How does an antibody grip a surface that mixes greasy side chains with charges and exposed backbone? That is the problem posed by this largely helical site on the double-stranded RNA-binding domain of ribonuclease 3 from Caldanaerobacter subterraneus subsp. tengcongensis. Every structure and outcome here is a computed prediction, with nothing measured in a lab.

Target: DYKTRLQEVVQSMEVGKITYELVEEIGPDHNKTFVTQVKIGDVVLGIGQGKSKKESEQAAAMEALSKLGI

Starting antibody Fv: VH: EVQLVESGGGLVQPGRSLRLSCTASGFAFYIFNMSWVRQAPGKGLEWVAEIKRELKDYHTEYAESVKGRFTISRDDSKSIVYLQMNSLRTEDTALYYCTRIGFSINSVTGDISHFMFVWGKGTTVTVSS VL: DIQMTQSPSSVSASVGDRVTITCRASQSIGSFLNWYQQKPGKAPKLLIYAASSLQSGVPSRFSGSGSGTDFTLTISSLQPEDFASYFCQQDYSPKWTFGGGTKVEME

A model of the two together, with the target as the first chain:
């Protein structure tokens, strides 16, 4: 679970608070794609999309995790 | 609370092998990249090797001075990092530190800094004939 | 590999002195430079990351500056506990590399 892993990493380093923000919904009501960004403090570290808000948040968290651990 | 404890150092002859262990406690080991840094007596710091976390497929990197002779590995279930040192030379004589890689985020640029943040006390390797 | 050249290799100073240590990279590394302090018999401790960002708990008399290839660590008024060795280290590109160190010792 990428959201849980991101929470653990961020808490371990005390680098700011995690915030997930829905930034866009694309497509018709029955086939929407959700675009979510994740911020740590004021910095956007990941943007992800999915067919649900939960999926888009997981994708954003995965991108943020990848960026944090070069 | 957060601790890294190295072990396995000792006196060995050139050409022999030695395996160092670093036992981690007090943190979620599997989410961090880990490294070894050494310091020869009276000398400066030399980065030796890094092993990335599972999310990065445990990718490894080595200083040129040890590449082909040393192997870094990890066992996330035991929270241990290893350094297998083969074909040891006198110039490998040093205090070997285990380190956990930390990070910070620049609030303006979004750049991510990485640094050796948590250090053990080290274990001494002496290679002498 | 990125070579880090640190100078001076040692400096003799008194309590209250301003001490400046320089670090030069063999190529531009932006602001991806860290400074560590190491006291005798102890593991190194991070002082500064991102060239100028002070790590939590580090006294404000320590400051860092520079970008690109040239960096400085400054101790504005040396205290007794600051007699130690100092190392720069780049985190721009694997393989990580350290400068050769600067020993700050009592005059």
């Amino acid at each position: 679970d990428y959201k849980t892993r991101l929470q653990e990493v961020v808490q371990s380093m005390e680098v700011g608070k995690i915030t997930y923000e829905l930034v866009e919904e694309i497509g018709p009501d029955h086939n929407k794609t959700f675009v979510t960004q994740v911020k740590i403090g004021d910095v956007v570290l990941g943007i992800g999309q999915g067919k649900s808000k939960k999926e888009s948040e997981q994708a954003a968290a995965m991108e943020a995790l990848s960026k944090l651990g070069i | 609370e957060v601790q890294l404890v190295e072990s396995g150092g000792g006196l060995v002859q050139p050409g022999r092998s030695l395996r160092l262990s670093c036992t981690a406690s007090g943190f979620a080991f599997y989410i961090f990249n880990m490294s070894w840094v050494r310091q020869a007596p009276g000398k400066g710091l030399e980065w030796v090797a890094e092993i990335k976390r599972e999310l990065k497929d445990y990718h490894t990197e080595y200083a040129e001075s040890v590449k082909g002779r040393f192997t870094i590995s990890r066992d996330d279930s035991k929270s241990i990092v290893y350094l297998q040192m083969n074909s040891l030379r006198t110039e490998d004589t040093a205090l070997y530190y285990c380190t956990r890689i930390g990070f910070s985020i620049n609030s303006v640029t979004g750049d991510i800094s990485h640094f050796m943040f948590v250090w053990g006390k080290g274990t001494t390797v002496t290679v002498s004939s | 590999d990125i070579q880090m050249t640190q100078s001076p290799s040692s400096v003799s100073a008194s309590v209250g002195d301003r001490v400046t240590i320089t670090c030069r990279a063999s190529q531009s590394i932006g602001s991806f430079l860290n400074w560590y302090q190491q006291k005798p018999g102890k593991a190194p401790k991070l002082l500064i990351y991102a060239a100028s960002s002070l790590q939590s708990g580090v006294p404000s008399r320590f400051s860092g500056s520079g970008s690109g290839t040239d960096f400085t660590l400054t101790i504005s008024s040396l205290q007794p506990e600051d007699f130690a060795s100092y190392f720069c280290q780049q985190d721009y590109s694997p393989k990580w590399t350290f400068g050769g160190g600067t020993k700050v010792e009592m005059e």

Numbering runs sequentially along each chain. Antibody residues are marked heavy, as no mutation falls in the light chain. The baseline is the best design so far.

## Design 1

Q: Heavy F117, in CDR-H3, rests against target M13. Were the antibody to carry heavy F117N, how would it fare?

A: Likely on par with the baseline, which stays. Asparagine only grazes M13, so the ring's contact seems dispensable.

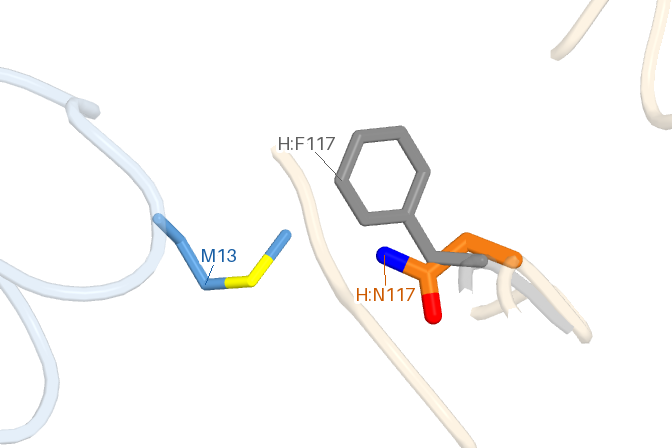
Heavy F117N beside target M13, with the old side chain gray, the new one orange and the target blue. Here and below, any dashes link polar atoms that lie close in one sampled model; only those that persist from model to model count as bonds in the text.

## Design 2

Q: In CDR-H3, heavy G110 skims target strand residues V43 and L45, while heavy I112 meets target K67 and L68. Is heavy G110F/I112L going to bind worse?

A: Yes, far worse in the prediction. No reliable pose emerges, so contacts cannot apportion the blame.

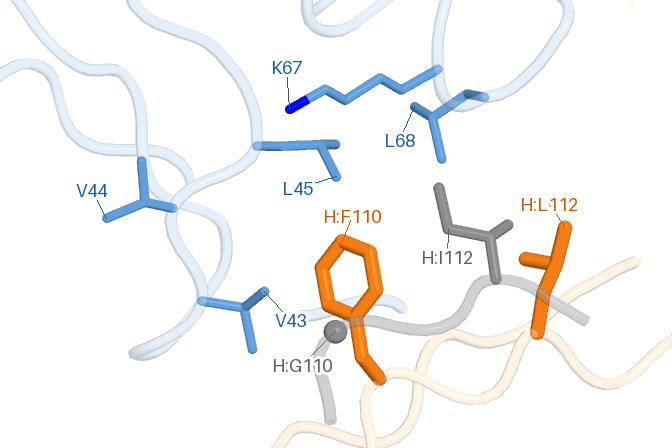
Heavy G110F/I112L with target V43, V44, L45, K67 and L68.

## Design 3

Q: Does heavy G110V alone, replacing that glycine beside target V43 and L45, strengthen or weaken the complex?

A: It is predicted to weaken it greatly, again leaving no trustworthy pose. The loop may need glycine's small size or backbone freedom.

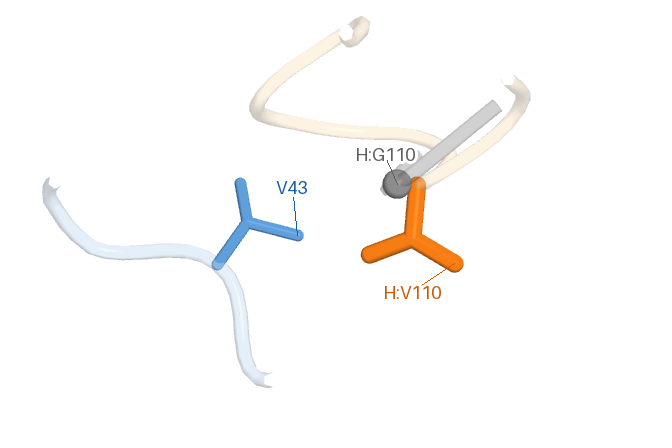
Heavy G110V beside target V43.

## Design 4

Q: Heavy R53, in CDR-H2, hydrogen-bonds to the backbone of target L65. How would heavy R53T fare?

A: Likely far better, and it becomes the baseline. Threonine lies against target I70 and bonds to its backbone, taking over from heavy K52. Heavy L55 gains contact with target R5, and heavy K56 with target G69 and I70. The shorter side chain probably lets the loop settle closer.

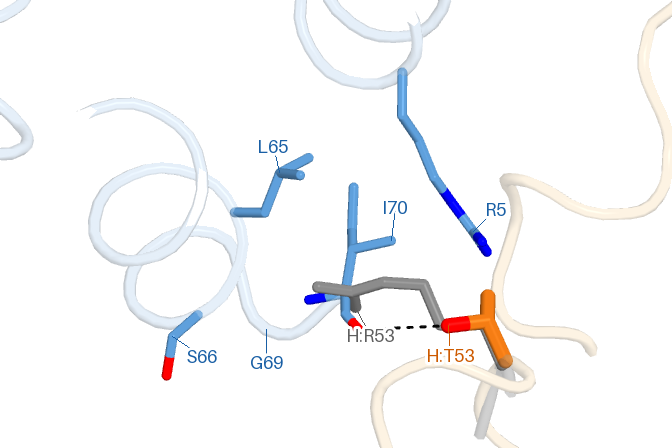
Heavy R53T among target R5, L65, S66, G69 and I70.

## Design 5

Q: Heavy T53 now holds target I70 through packing and a backbone hydrogen bond. Will heavy T53E bind worse?

A: Yes, it is predicted to. Glutamate forms a salt bridge with target R5 and still touches I70, but the backbone bond goes, as does the bond from heavy K56 to target S66. The charge pair apparently cannot repay those losses.

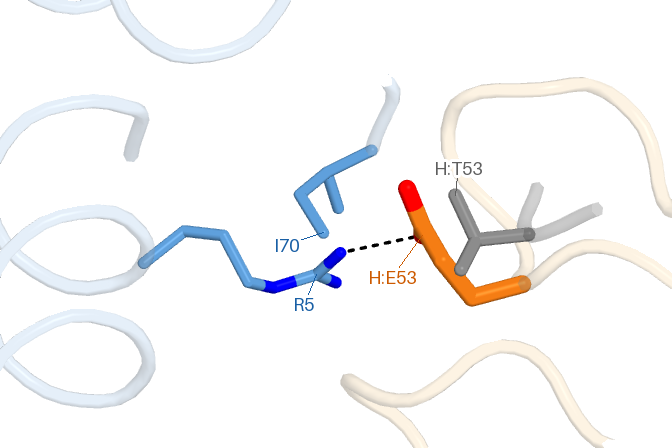
Heavy T53E with target R5 and I70.

## Design 6

Q: Heavy K56 bonds to target S66 and leans on G69 and I70; heavy G110 brushes target V43. Does heavy K56L/G110P strengthen or weaken the complex?

A: It weakens the modelled complex. Leucine keeps the packing but cannot bond to S66, and heavy E54 loses its salt bridge to target R5. Proline still only brushes V43, though it may constrain the loop. Either mutation could be responsible.

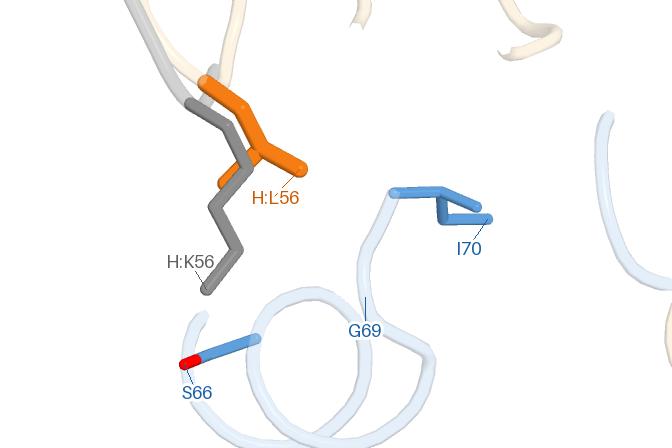
Heavy K56L with target S66, G69 and I70.

## Design 7

Q: Heavy L55 touches target Y2, R5 and L65, and heavy F103 nestles among target V9, M13, V15, L68 and I70. How would heavy L55D/F103Y fare?

A: Likely far worse than the baseline, with no dependable pose. Both mutations bring polar groups to largely hydrophobic contacts, a plausible cost, but their effects cannot be separated.

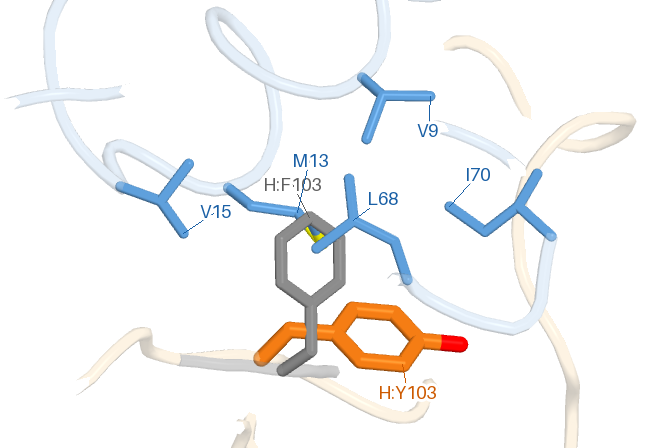
Heavy F103Y among target V9, M13, V15, L68 and I70.

## Design 8

Q: Is heavy K56Q, replacing the lysine that contacts target S66, G69 and I70, going to bind worse?

A: No, predicted binding is about equal, and lysine stays. Glutamine touches I70 and bonds to its backbone, perhaps offsetting the lost S66 bond. Elsewhere, heavy F115 reaches target M13 while heavy E54 loses its salt bridge.

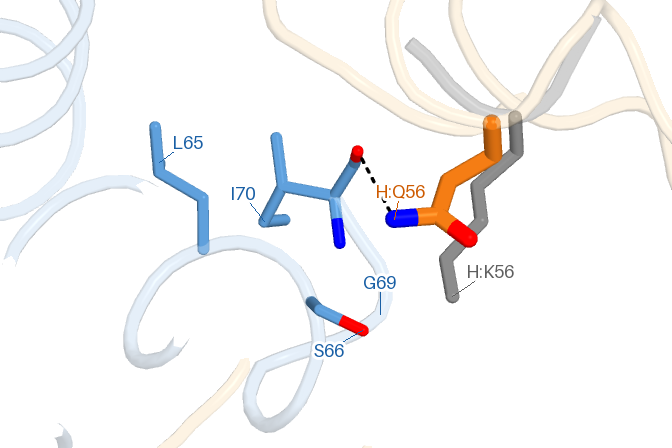
Heavy K56Q with target L65, S66, G69 and I70.

## Design 9

Q: In CDR-H1, heavy F29 has no steady target contact. Heavy Y30 lies against target R5, bonds to it through the backbone, and also bonds to target E8. Does heavy F29Y/Y30D strengthen or weaken the complex?

A: Neither, by prediction. The new tyrosine makes no lasting contact, and aspartate keeps only the backbone bond, suggesting that the ring at heavy 30 is optional.

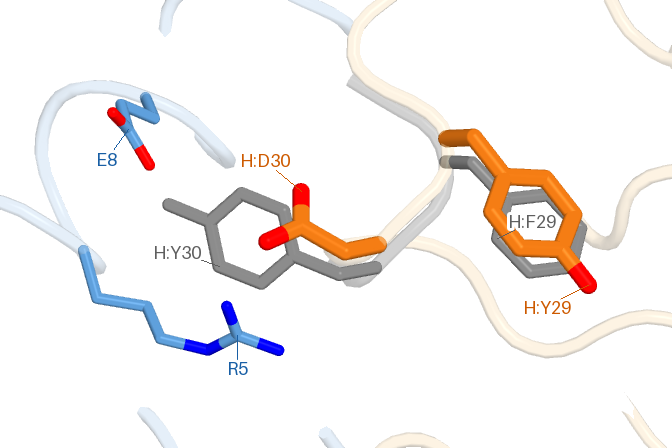
Heavy F29Y/Y30D with target R5 and E8.

## Design 10

Q: Heavy I31 sits against target E8 and V9, and heavy N33 bonds to the backbone of target G69. How would heavy I31T/N33R fare?

A: Likely level with the baseline. Threonine contacts target R5 and V9, while arginine trades the backbone bond for packing against target I70. Gains and losses appear to cancel.

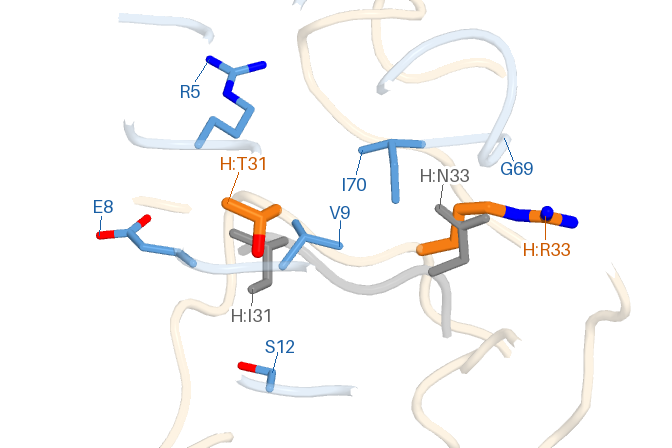
Heavy I31T/N33R with target R5, E8, V9, S12, G69 and I70.

## Design 11

Q: Will heavy Y30H, changing the tyrosine that engages target R5 and E8, bind worse?

A: No, it is expected to bind about equally. Histidine scarcely reaches either residue, again suggesting that this side chain contributes little.

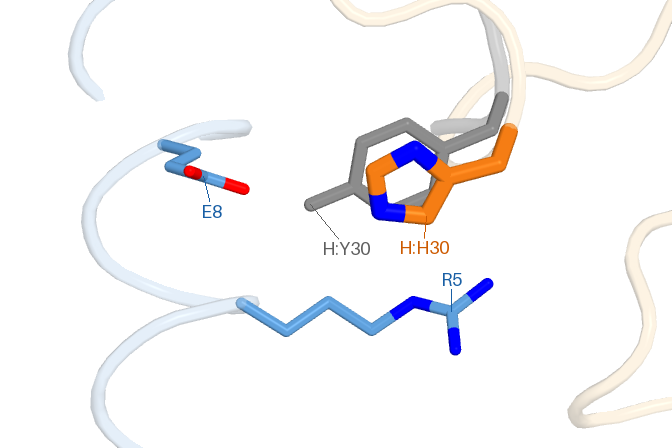
Heavy Y30H beside target R5 and E8.

## Design 12

Q: Does heavy T53W, replacing the threonine bonded to the backbone of target I70, strengthen or weaken the complex?

A: It sharply weakens the predicted complex. Tryptophan contacts target L65 instead of I70, and heavy L55 loses target R5. Like arginine, it is probably too bulky for the loop to sit well.

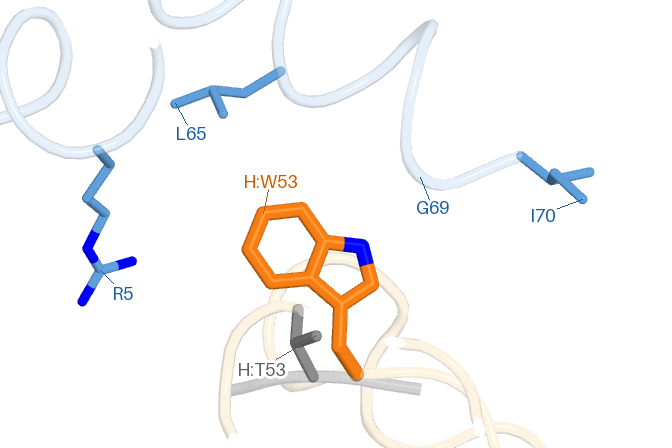
Heavy T53W among target R5, L65, G69 and I70.

## Design 13

Q: Heavy E54 forms a salt bridge with target R5. Were the antibody to carry heavy E54D, how would it fare?

A: Likely better, and it joins heavy R53T in the baseline. Aspartate keeps the bridge, while heavy T53 gains a hydrogen bond to R5 and heavy L55 reaches target I70. An acid one carbon shorter may draw the loop inward.

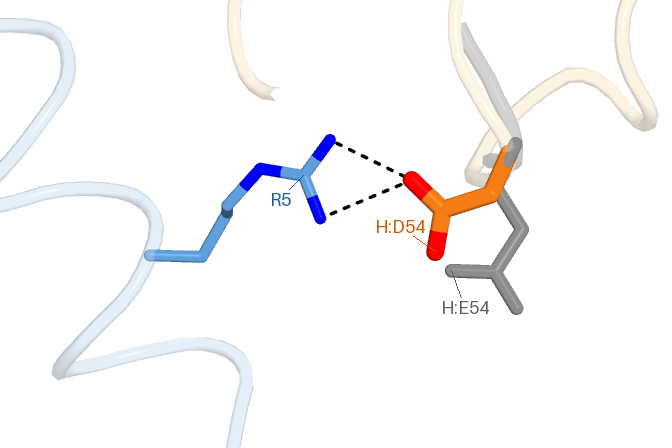
Heavy E54D beside target R5.

## Design 14

Q: Heavy F103 contacts target V9, M13, V15, L68 and I70, while heavy F117 now has no steady partner. Is heavy F103I/F117N going to bind worse?

A: No, it is predicted to bind better, and both mutations are kept. Isoleucine retains M13, V15 and L68, asparagine makes no steady contact, and heavy K52 gains a bond to the backbone of target G69. Heavy F117N was neutral earlier, hinting that isoleucine fits better, but that was on a different baseline.

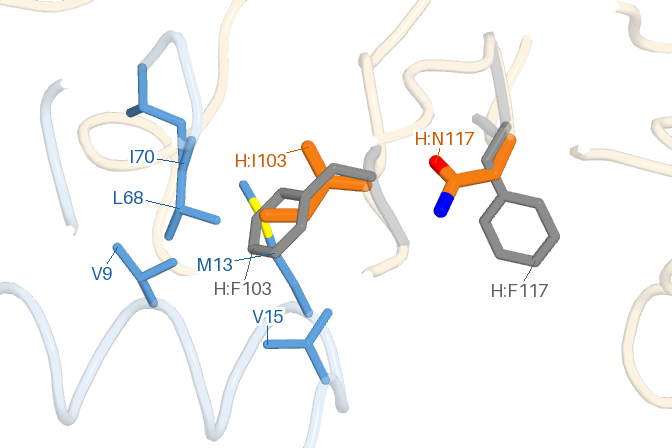
Heavy F103I/F117N with target V9, M13, V15, L68 and I70.

## Design 15

Q: Heavy L55 lies among target Y2, R5, L65 and I70, and heavy G110 grazes target V43. Does heavy L55W/G110V strengthen or weaken the complex?

A: It is expected to weaken it. Valine now presses on V43, but tryptophan loses I70 and heavy K56 loses its bond to target S66. Valine's earlier result makes it a suspect, though tryptophan may contribute.

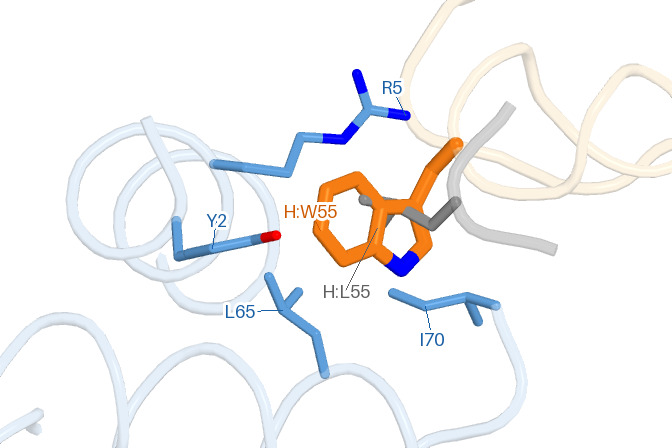
Heavy L55W among target Y2, R5, L65 and I70.

## Design 16

Q: Heavy F32 covers target helix residues S12 and M13. How would heavy F32Q fare?

A: Likely worse than the baseline. Glutamine hydrogen-bonds to S12 but gives up the packing. One polar bond seems a poor exchange for a ring against methionine.

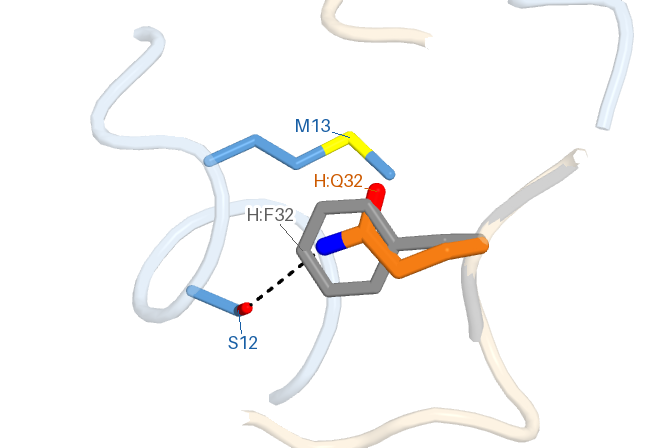
Heavy F32Q beside target S12 and M13.

## What the target wants

The best overall is design 14, carrying heavy R53T/E54D/F103I/F117N. Its interface is confidently modelled, and it is predicted to bind far better than the start.

Final sequence: VH: EVQLVESGGGLVQPGRSLRLSCTASGFAFYIFNMSWVRQAPGKGLEWVAEIKTDLKDYHTEYAESVKGRFTISRDDSKSIVYLQMNSLRTEDTALYYCTRIGISINSVTGDISHFMNVWGKGTTVTVSS VL: DIQMTQSPSSVSASVGDRVTITCRASQSIGSFLNWYQQKPGKAPKLLIYAASSLQSGVPSRFSGSGSGTDFTLTISSLQPEDFASYFCQQDYSPKWTFGGGTKVEME

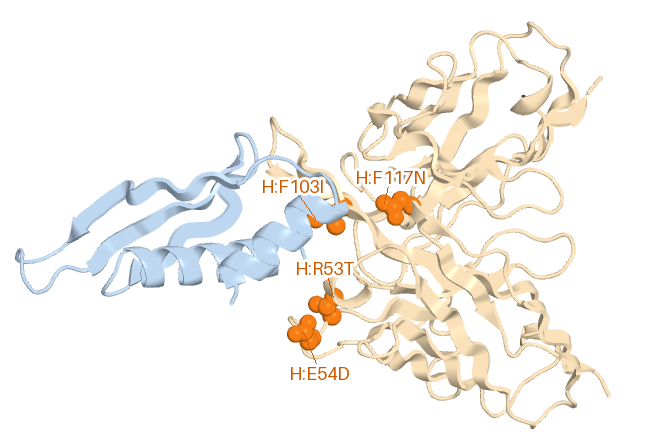
The final complex, with the target pale blue, the antibody pale orange and the mutated side chains as orange spheres.

The predictions favor a compact CDR-H2: threonine at heavy 53 to bond with target R5 and the I70 backbone, aspartate at heavy 54 to pair with R5, and leucine at heavy 55 to pack alongside. Heavy 56 accepts lysine or glutamine, both able to donate hydrogen bonds.

They also favor hydrophobic cover. Heavy F32 lies over target M13, while heavy I103, I105 and I112 gather around target L68, though none of these isoleucines was varied alone. Heavy N33, K52 and H114 bond to the nearby target backbone, and heavy 30 and 117 tolerate change.

The predictions argue against bulky or long side chains at heavy 53, replacing heavy G110, and trading hydrophobic packing for polarity at heavy 32 or at heavy 55 and 103 together.